Designing a minibinder against WalR

A tyrosine near the end of a helix, with a phenylalanine beside it, marks this site on WalR, a bacterial transcriptional regulator. The binder has 90 residues. All structures and outcomes here come from a model's predictions, not from measurement.

Target sequence: MTKKEIALLKLLIERRNEVVSREQILETVWGYDIYPSTRTVDNFILAFRKYFEVDPKIPQYFFSVRGVGYKFVCK

Starting binder: SESSVKKLAKKILELVEEKKKNSEILEVIGEISDENPHDPAFVLIAAKFRRLLSHAEDPKDTAETVRKILESTEENGDFFELFELLAKSQ

Backbone model:
Amino acid sequence: MTKKEIALLKLLIERRNEVVSREQILETVWGYDIYPSTRTVDNFILAFRKYFEVDPKIPQYFFSVRGVGYKFVCK
Amino acid sequence: SESSVKKLAKKILELVEEKKKNSEILEVIGEISDENPHDPAFVLIAAKFRRLLSHAEDPKDTAETVRKILESTEENGDFFELFELLAKSQ
Repeated sequence: MTKKEIALLKLLIERRNEVVSREQILETVWGYDIYPSTRTVDNFILAFRKYFEVDPKIPQYFFSVRGVGYKFVCK
Repeated sequence: SESSVKKLAKKILELVEEKKKNSEILEVIGEISDENPHDPAFVLIAAKFRRLLSHAEDPKDTAETVRKILESTEENGDFFELFELLAKSQ
């Protein structure tokens, strides 16, 4: 994993079971003055799913919340 | 936690030595995971092991990855270093 991927993973773990908006992810991981597109965030979540999910198309841990952001679920 | 990850890793290695099928090993991972439902590092490491076993034909391929993680846990205490090690595994 890259440093940015680990930072996003840490953020989602710290805020587990909570939706973290794409904007909050960009701000926390890249800072205020960066402009990767939200597509960069989406690609990181896809990488996490390929990495941890038994079936990345049916996630058990890394959920999308349409129009908002992403959530790591840990009961 | 580190002790829960060590318990899981050691159990998987034991089951591979006993020549258990992947399906039997997956069931045991499920049981141990139910004991640690709120530890995010354990949940993700267990998820990685479930993914490896679900896609591997031979439990020995999974055992090599599990052994490396167990050795790293003994040398390092940082869960995010374990995730970096998992990044090198498929």

That pair is the target's Tyr51 and Phe52. At the start, the binder's helix 3 runs from the target's Ile13 past Tyr61 to the backbone around Tyr51, while its helix 5 lies against Ile6, Leu9 and Ile13. Every mutation is in the binder, and each mutant is built from the running best and compared with it.

Mutant 1. Changing lysine 48 to arginine and phenylalanine 80 to tryptophan leaves predicted affinity about level. On helix 3, Arg48 keeps the hydrogen bond to the target's Tyr51 backbone and adds contact with Tyr51 and Phe52. On helix 5, Trp80 loses the target's Ile6, Lys10 and Ile13. Gain and loss may cancel, and neither mutation is kept.

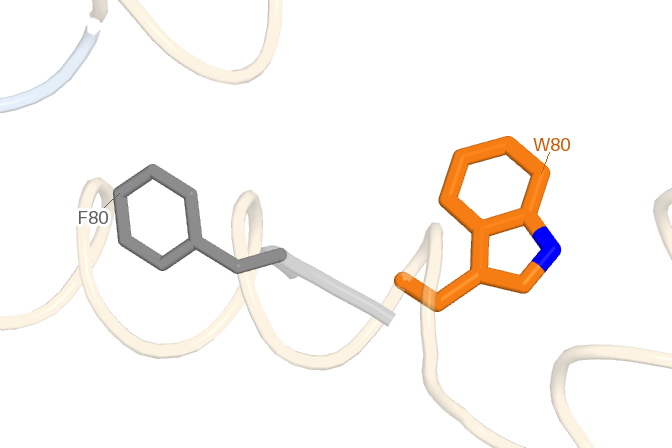
Phenylalanine 80 to tryptophan, old binder overlaid on the new pose, with the old side chain gray and the new orange; target residues, blue in close-ups, are too distant to appear. These views use one predicted model apiece and draw its polar contacts as dashes; the discussion ignores those that don't recur across predictions.

Mutant 2. With histidine 38 to glutamate and arginine 51 to lysine, the modelled interface holds steady. Loop residue 38 gives up its hydrogen bond to the target's Lys75 backbone. The binder's Lys51, on helix 3, still bonds to the backbone of the target's Lys50 and Glu53, though no longer Val54. The lost bonds seem dispensable, and the starting design stays.

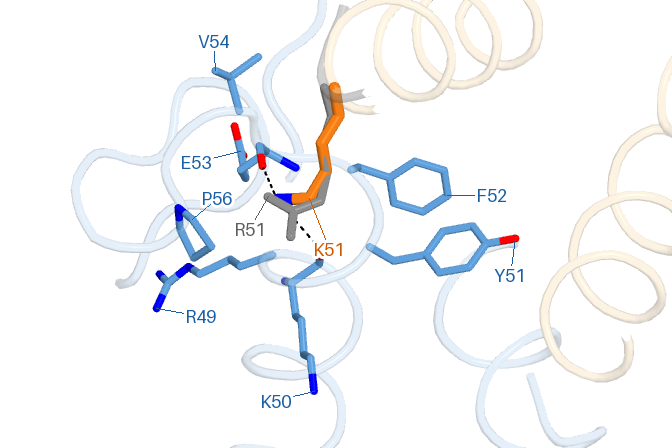
Arginine 51 to lysine, with the target's Arg49 through Val54 and Pro56.

Mutant 3. Alanine 87 to leucine makes little difference in silico. The larger helix 5 side chain trades the target's Met1 for Ile6, stays against Tyr51 and gains a backbone hydrogen bond there, while the binder's Phe80 leaves Ile13. Contacts seem merely redistributed, and alanine remains.

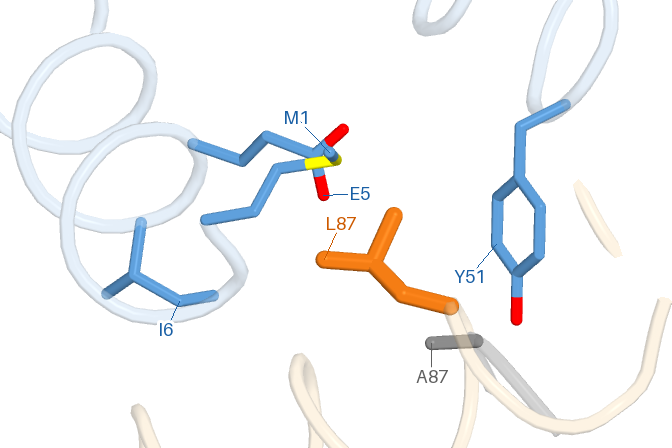
Alanine 87 to leucine, near the target's Met1, Glu5, Ile6 and Tyr51.

Mutant 4. Alanine 47 to glycine with leucine 86 to phenylalanine is less likely to bind, by the model, and is dropped. The binder's Ala47 rested against the target's Tyr61, whereas Leu86 only grazed Phe52. The mutant cannot be placed reliably. Glycine removes a methyl group and tends to loosen helices, a plausible but unisolated cause.

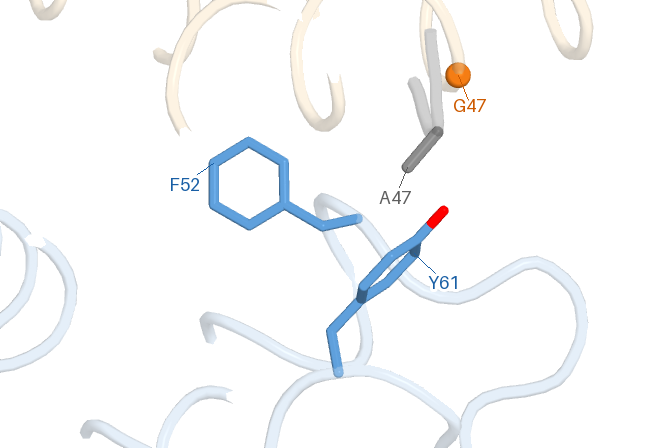
Alanine 47 to glycine, beside the target's Phe52 and Tyr61.

Mutant 5. Phenylalanine 80 to tyrosine plus glutamate 84 to glutamine performs much like the running best in silico. The pose shifts, and both helix 5 positions lose hold of the target, including its Ile6. The binder's Lys48 and Phe79 now meet the target's Tyr51, perhaps compensating. Neither mutation is adopted.

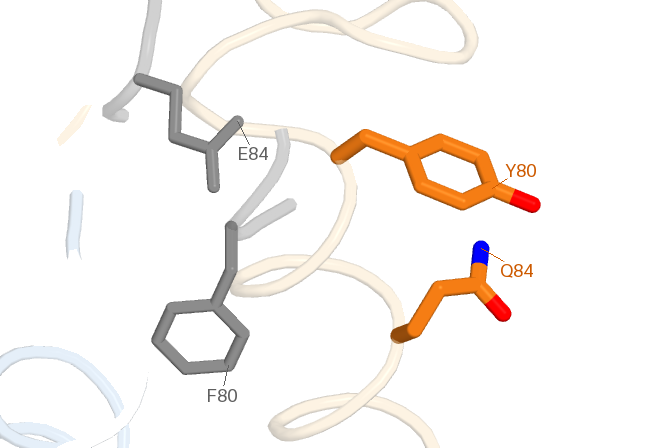
Phenylalanine 80 to tyrosine and glutamate 84 to glutamine, old binder overlaid on the new pose, with no target residue near enough to draw.

Mutant 6. After histidine 38 to glutamine and lysine 48 to leucine, predicted affinity decreases, so both are discarded. The binder's His38 and Lys48 bonded to the target's backbone at Lys75 and Tyr51 respectively, and the new pose is uncertain. Since mutant 2 tolerated losing the histidine, suspicion falls on leucine, whose side chain cannot donate a hydrogen bond.

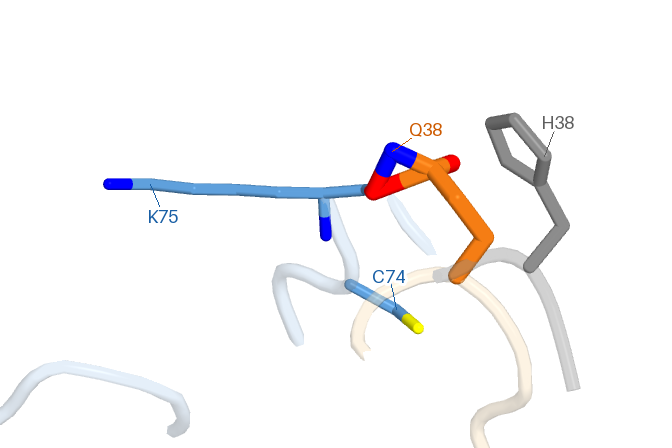
Histidine 38 to glutamine, by the target's Cys74 and Lys75.

Mutant 7. Arginine 51 to asparagine with leucine 86 to phenylalanine is predicted to bind more tightly. The binder's Asn51 retains hydrogen bonds to the backbone of the target's Lys50 and Glu53, and Phe86 only brushes the target's Tyr51. The binder's Lys48 now lies against Tyr51 and Phe52, and its Arg50 against Val54. A short amide may let helix 3 seat better, though neither mutation is tested alone. Both enter the running best.

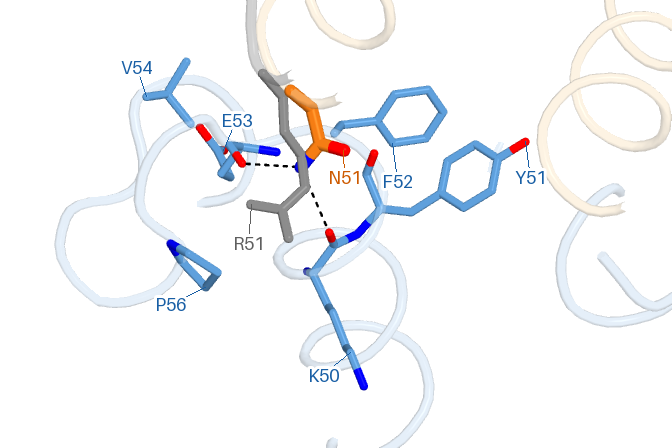
Arginine 51 to asparagine, with the target's Lys50 through Val54 and Pro56.

Mutant 8. Leucine 44 to tyrosine together with lysine 48 to proline underperforms badly in silico and is rejected. The binder's Leu44 sat among the target's Ile13, Phe52, Phe62 and Phe72, while Lys48 bonded to Tyr51. No dependable pose emerges. Tyrosine could crowd that hydrophobic pocket, and proline could kink helix 3.

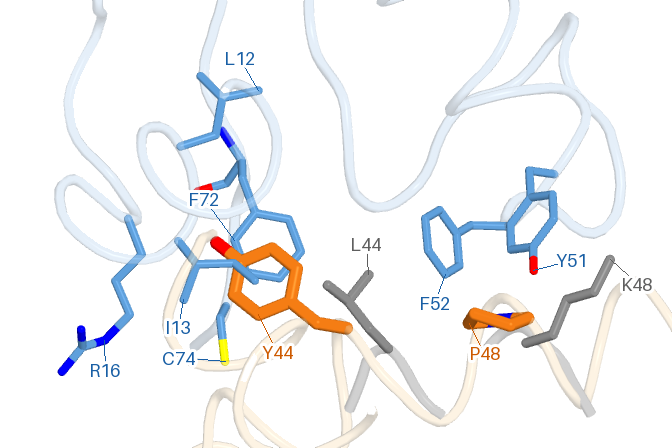
Leucine 44 to tyrosine and lysine 48 to proline, overlaid on the earlier pose near the target's Ile13, Tyr51, Phe52 and Phe72.

Mutant 9. With glycine 30 to glutamine and phenylalanine 83 to isoleucine, the modelled interface improves. Gln30, on helix 2, just reaches the target's Gln60 and Tyr61, and the binder's Arg50 gains a hydrogen bond to Gln60. Ile83 keeps the target's Met1 and Phe52 and adds side-chain contact with Tyr51, while the binder's Phe79 takes over Leu9. Glutamine may steady its helix, or isoleucine may fit more snugly. Both are carried forward.

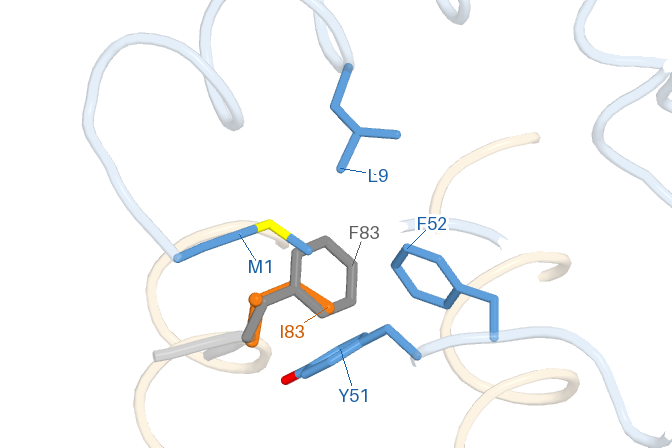
Phenylalanine 83 to isoleucine, among the target's Met1, Leu9, Tyr51 and Phe52.

Mutant 10. Histidine 38 to glutamate, now alone, has no clear effect on predicted affinity. Neither side chain holds a steady contact in this design, so the negative charge apparently gains nothing from the target's Lys75. Histidine stays.

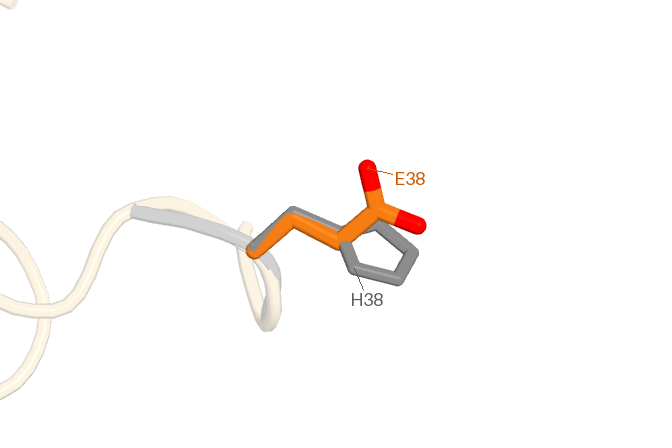
Histidine 38 to glutamate, with no target residue in drawing range.

Mutant 11. Glutamine 30 to glycine plus lysine 48 to arginine is predicted to bind more weakly and is set aside. Arg48 reproduces lysine's contacts with the target's Tyr51 and Phe52. Gly30 falls out of reach, and the binder's Arg50 loses the target's Gln60, as its Phe79 loses Leu9. Arginine was tolerated in mutant 1, so the missing glutamine is the likelier cause.

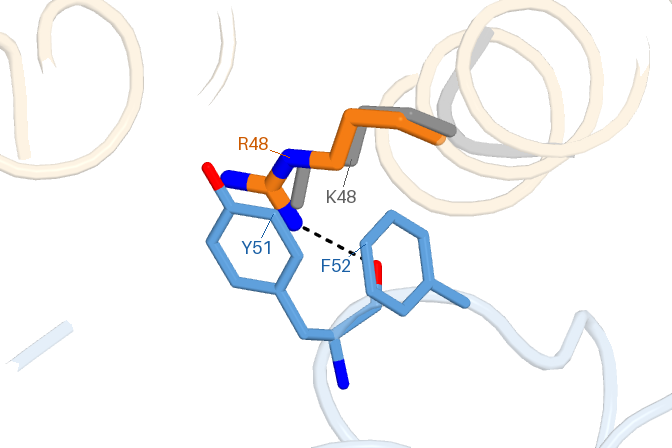
Lysine 48 to arginine, against the target's Tyr51 and Phe52.

Mutant 12. Valine 43 to tryptophan and phenylalanine 79 to methionine make the modelled interface deteriorate sharply. Trp43 keeps the target's Tyr61 and Cys74 and adds Lys75, while Met79 keeps Ile13 but loses Leu9. The binder's Pro40 leaves the target's Phe72, and its Arg50 leaves Val54 and Gln60. The bulky indole may displace helix 3, though methionine could share the blame. Neither is kept.

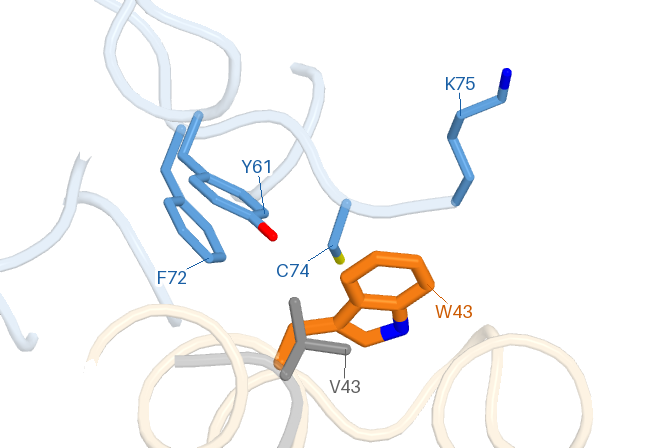
Valine 43 to tryptophan, with the target's Tyr61, Phe72, Cys74 and Lys75.

Mutant 13. Proline 37 to leucine with asparagine 51 to phenylalanine is far less likely to bind, by the model, which finds no convincing placement. The binder's Pro37 only skimmed the target's Cys74 and Lys75, but may shape its own loop. Phenylalanine's ring cannot replace asparagine's hydrogen bonds to the backbone of the target's Lys50, Tyr51 and Glu53. The running best stands.

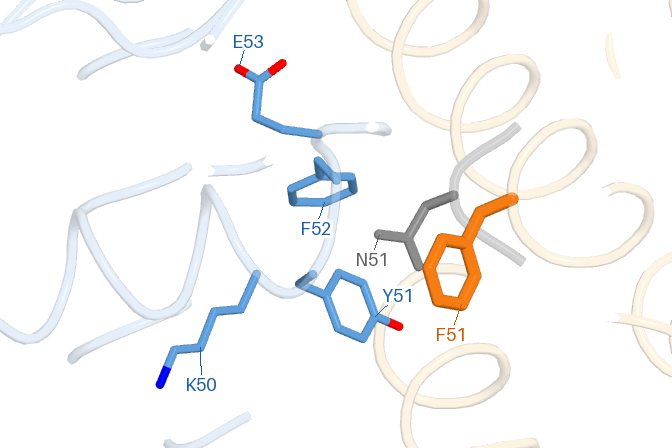
Asparagine 51 to phenylalanine, beside the target's Lys50, Tyr51, Phe52 and Glu53.

Mutant 14. Predicted affinity decreases steeply with glutamine 30 to serine and asparagine 51 to histidine. The binder's His51 bonds only to the target's Glu53 backbone, losing Lys50, Tyr51 and Phe52. Ser30 makes no steady contact, and the bond from the binder's Arg50 to the target's Gln60 disappears again. A rigid ring may aim its donors poorly here, but both mutations could contribute, and both are dropped.

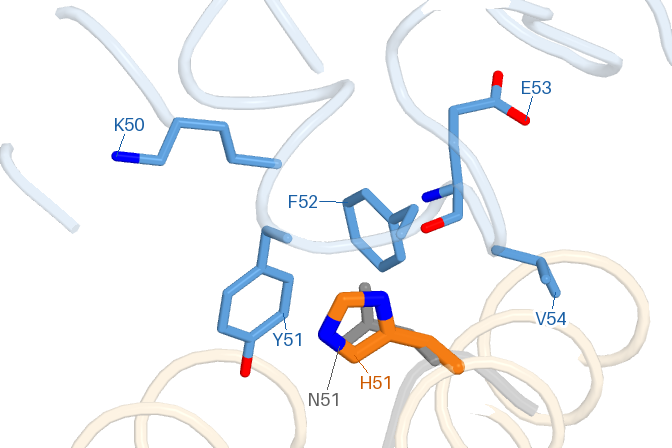
Asparagine 51 to histidine, with the target's Lys50 through Val54.

Mutant 15. Lysine 48 to glutamine plus asparagine 51 to glutamate falls far behind in silico, with no trustworthy pose. Both original residues bonded to the target's backbone around Tyr51. Carbonyls exposed at a helix end favor donors and positive charge, so removing lysine and adding a carboxylate probably suits them poorly. The pair is discarded.

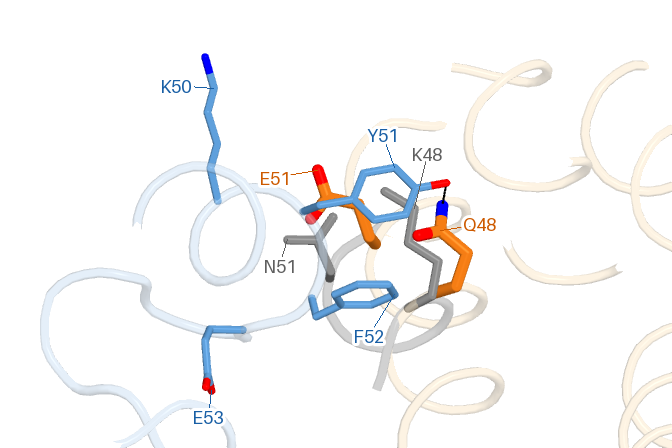
Lysine 48 to glutamine and asparagine 51 to glutamate, near the target's Lys50 through Glu53.

Mutant 16. Leucine 44 to tyrosine, by itself, is predicted to bind much more weakly. The model can no longer settle on a pose, so this mutation does harm even without the proline of mutant 8. The pocket formed by the target's Ile13, Phe52, Phe62 and Phe72 probably cannot accommodate a larger ring with a hydroxyl. Leucine is retained.

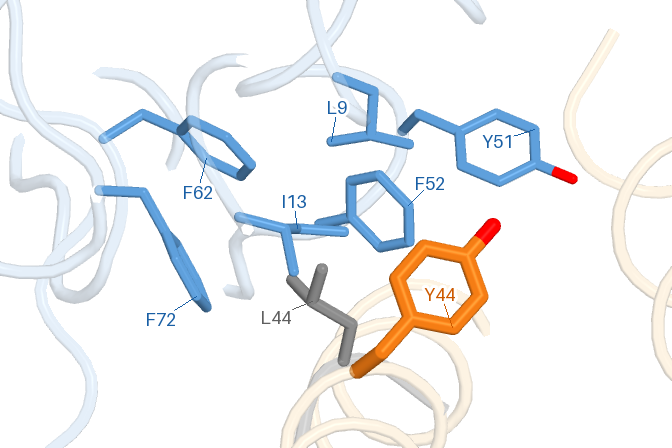
Leucine 44 to tyrosine, overlaid on the earlier pose among the target's Ile13, Phe52, Phe62 and Phe72.

Mutant 17. Alanine 41 to tyrosine outperforms the running best in silico and is kept. Alanine made no steady contact from helix 3, whereas Tyr41 reaches the target's Ile13, and the binder's Pro37 now rests against Lys75. The ring probably covers more hydrophobic surface at the pocket's rim, where there is room for it.

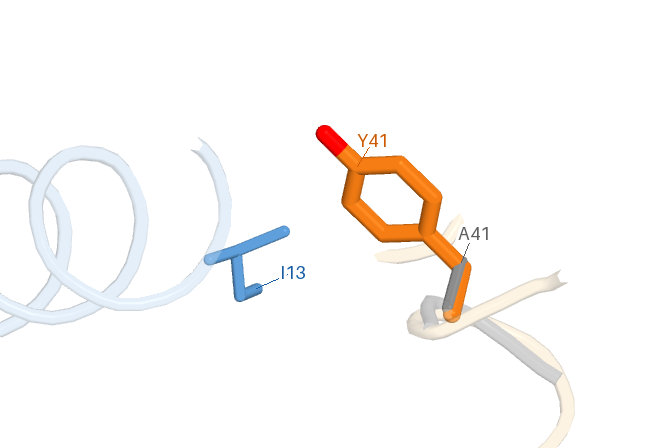
Alanine 41 to tyrosine, next to the target's Ile13.

Mutant 17 is the overall best, carrying Gln30, Tyr41, Asn51, Ile83 and Phe86. Its modelled interface is confident, and it is predicted to bind far more tightly than the starting design.

Final binder: SESSVKKLAKKILELVEEKKKNSEILEVIQEISDENPHDPYFVLIAAKFRNLLSHAEDPKDTAETVRKILESTEENGDFFELIELFAKSQ

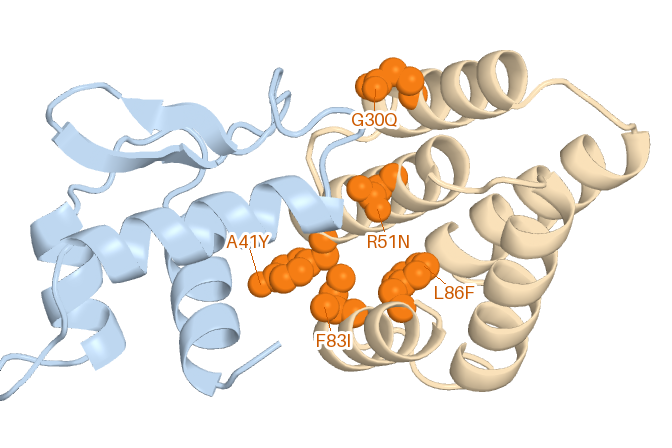
The final complex, target pale blue and binder pale orange, with side chains that differ from the start as orange spheres.

The predictions favor a hydrophobic center on the binder's helix 3: leucine at 44 in the pocket beside the target's Phe52, small side chains at 43 and 47 against Tyr61, and tyrosine at 41 over Ile13. The target's backbone from Lys50 to Glu53 appears to want hydrogen-bond donors, best supplied here by the binder's Lys48 and Asn51. In the final model, the binder's Gln30 and Arg50 both bond to the target's Gln60, while its Phe79, Phe80 and Ile83 cover Leu9, Ile6 and the Tyr51–Phe52 pair. Binder positions 38, 80, 84 and 87 tolerate the changes tried in at least one design.

The clearest thing to avoid, by the model, is tyrosine at binder position 44. Paired mutations also argue, less directly, against rings or an acid at 51, leucine, proline or glutamine at 48, tryptophan at 43, glycine at 47, and shortening Gln30.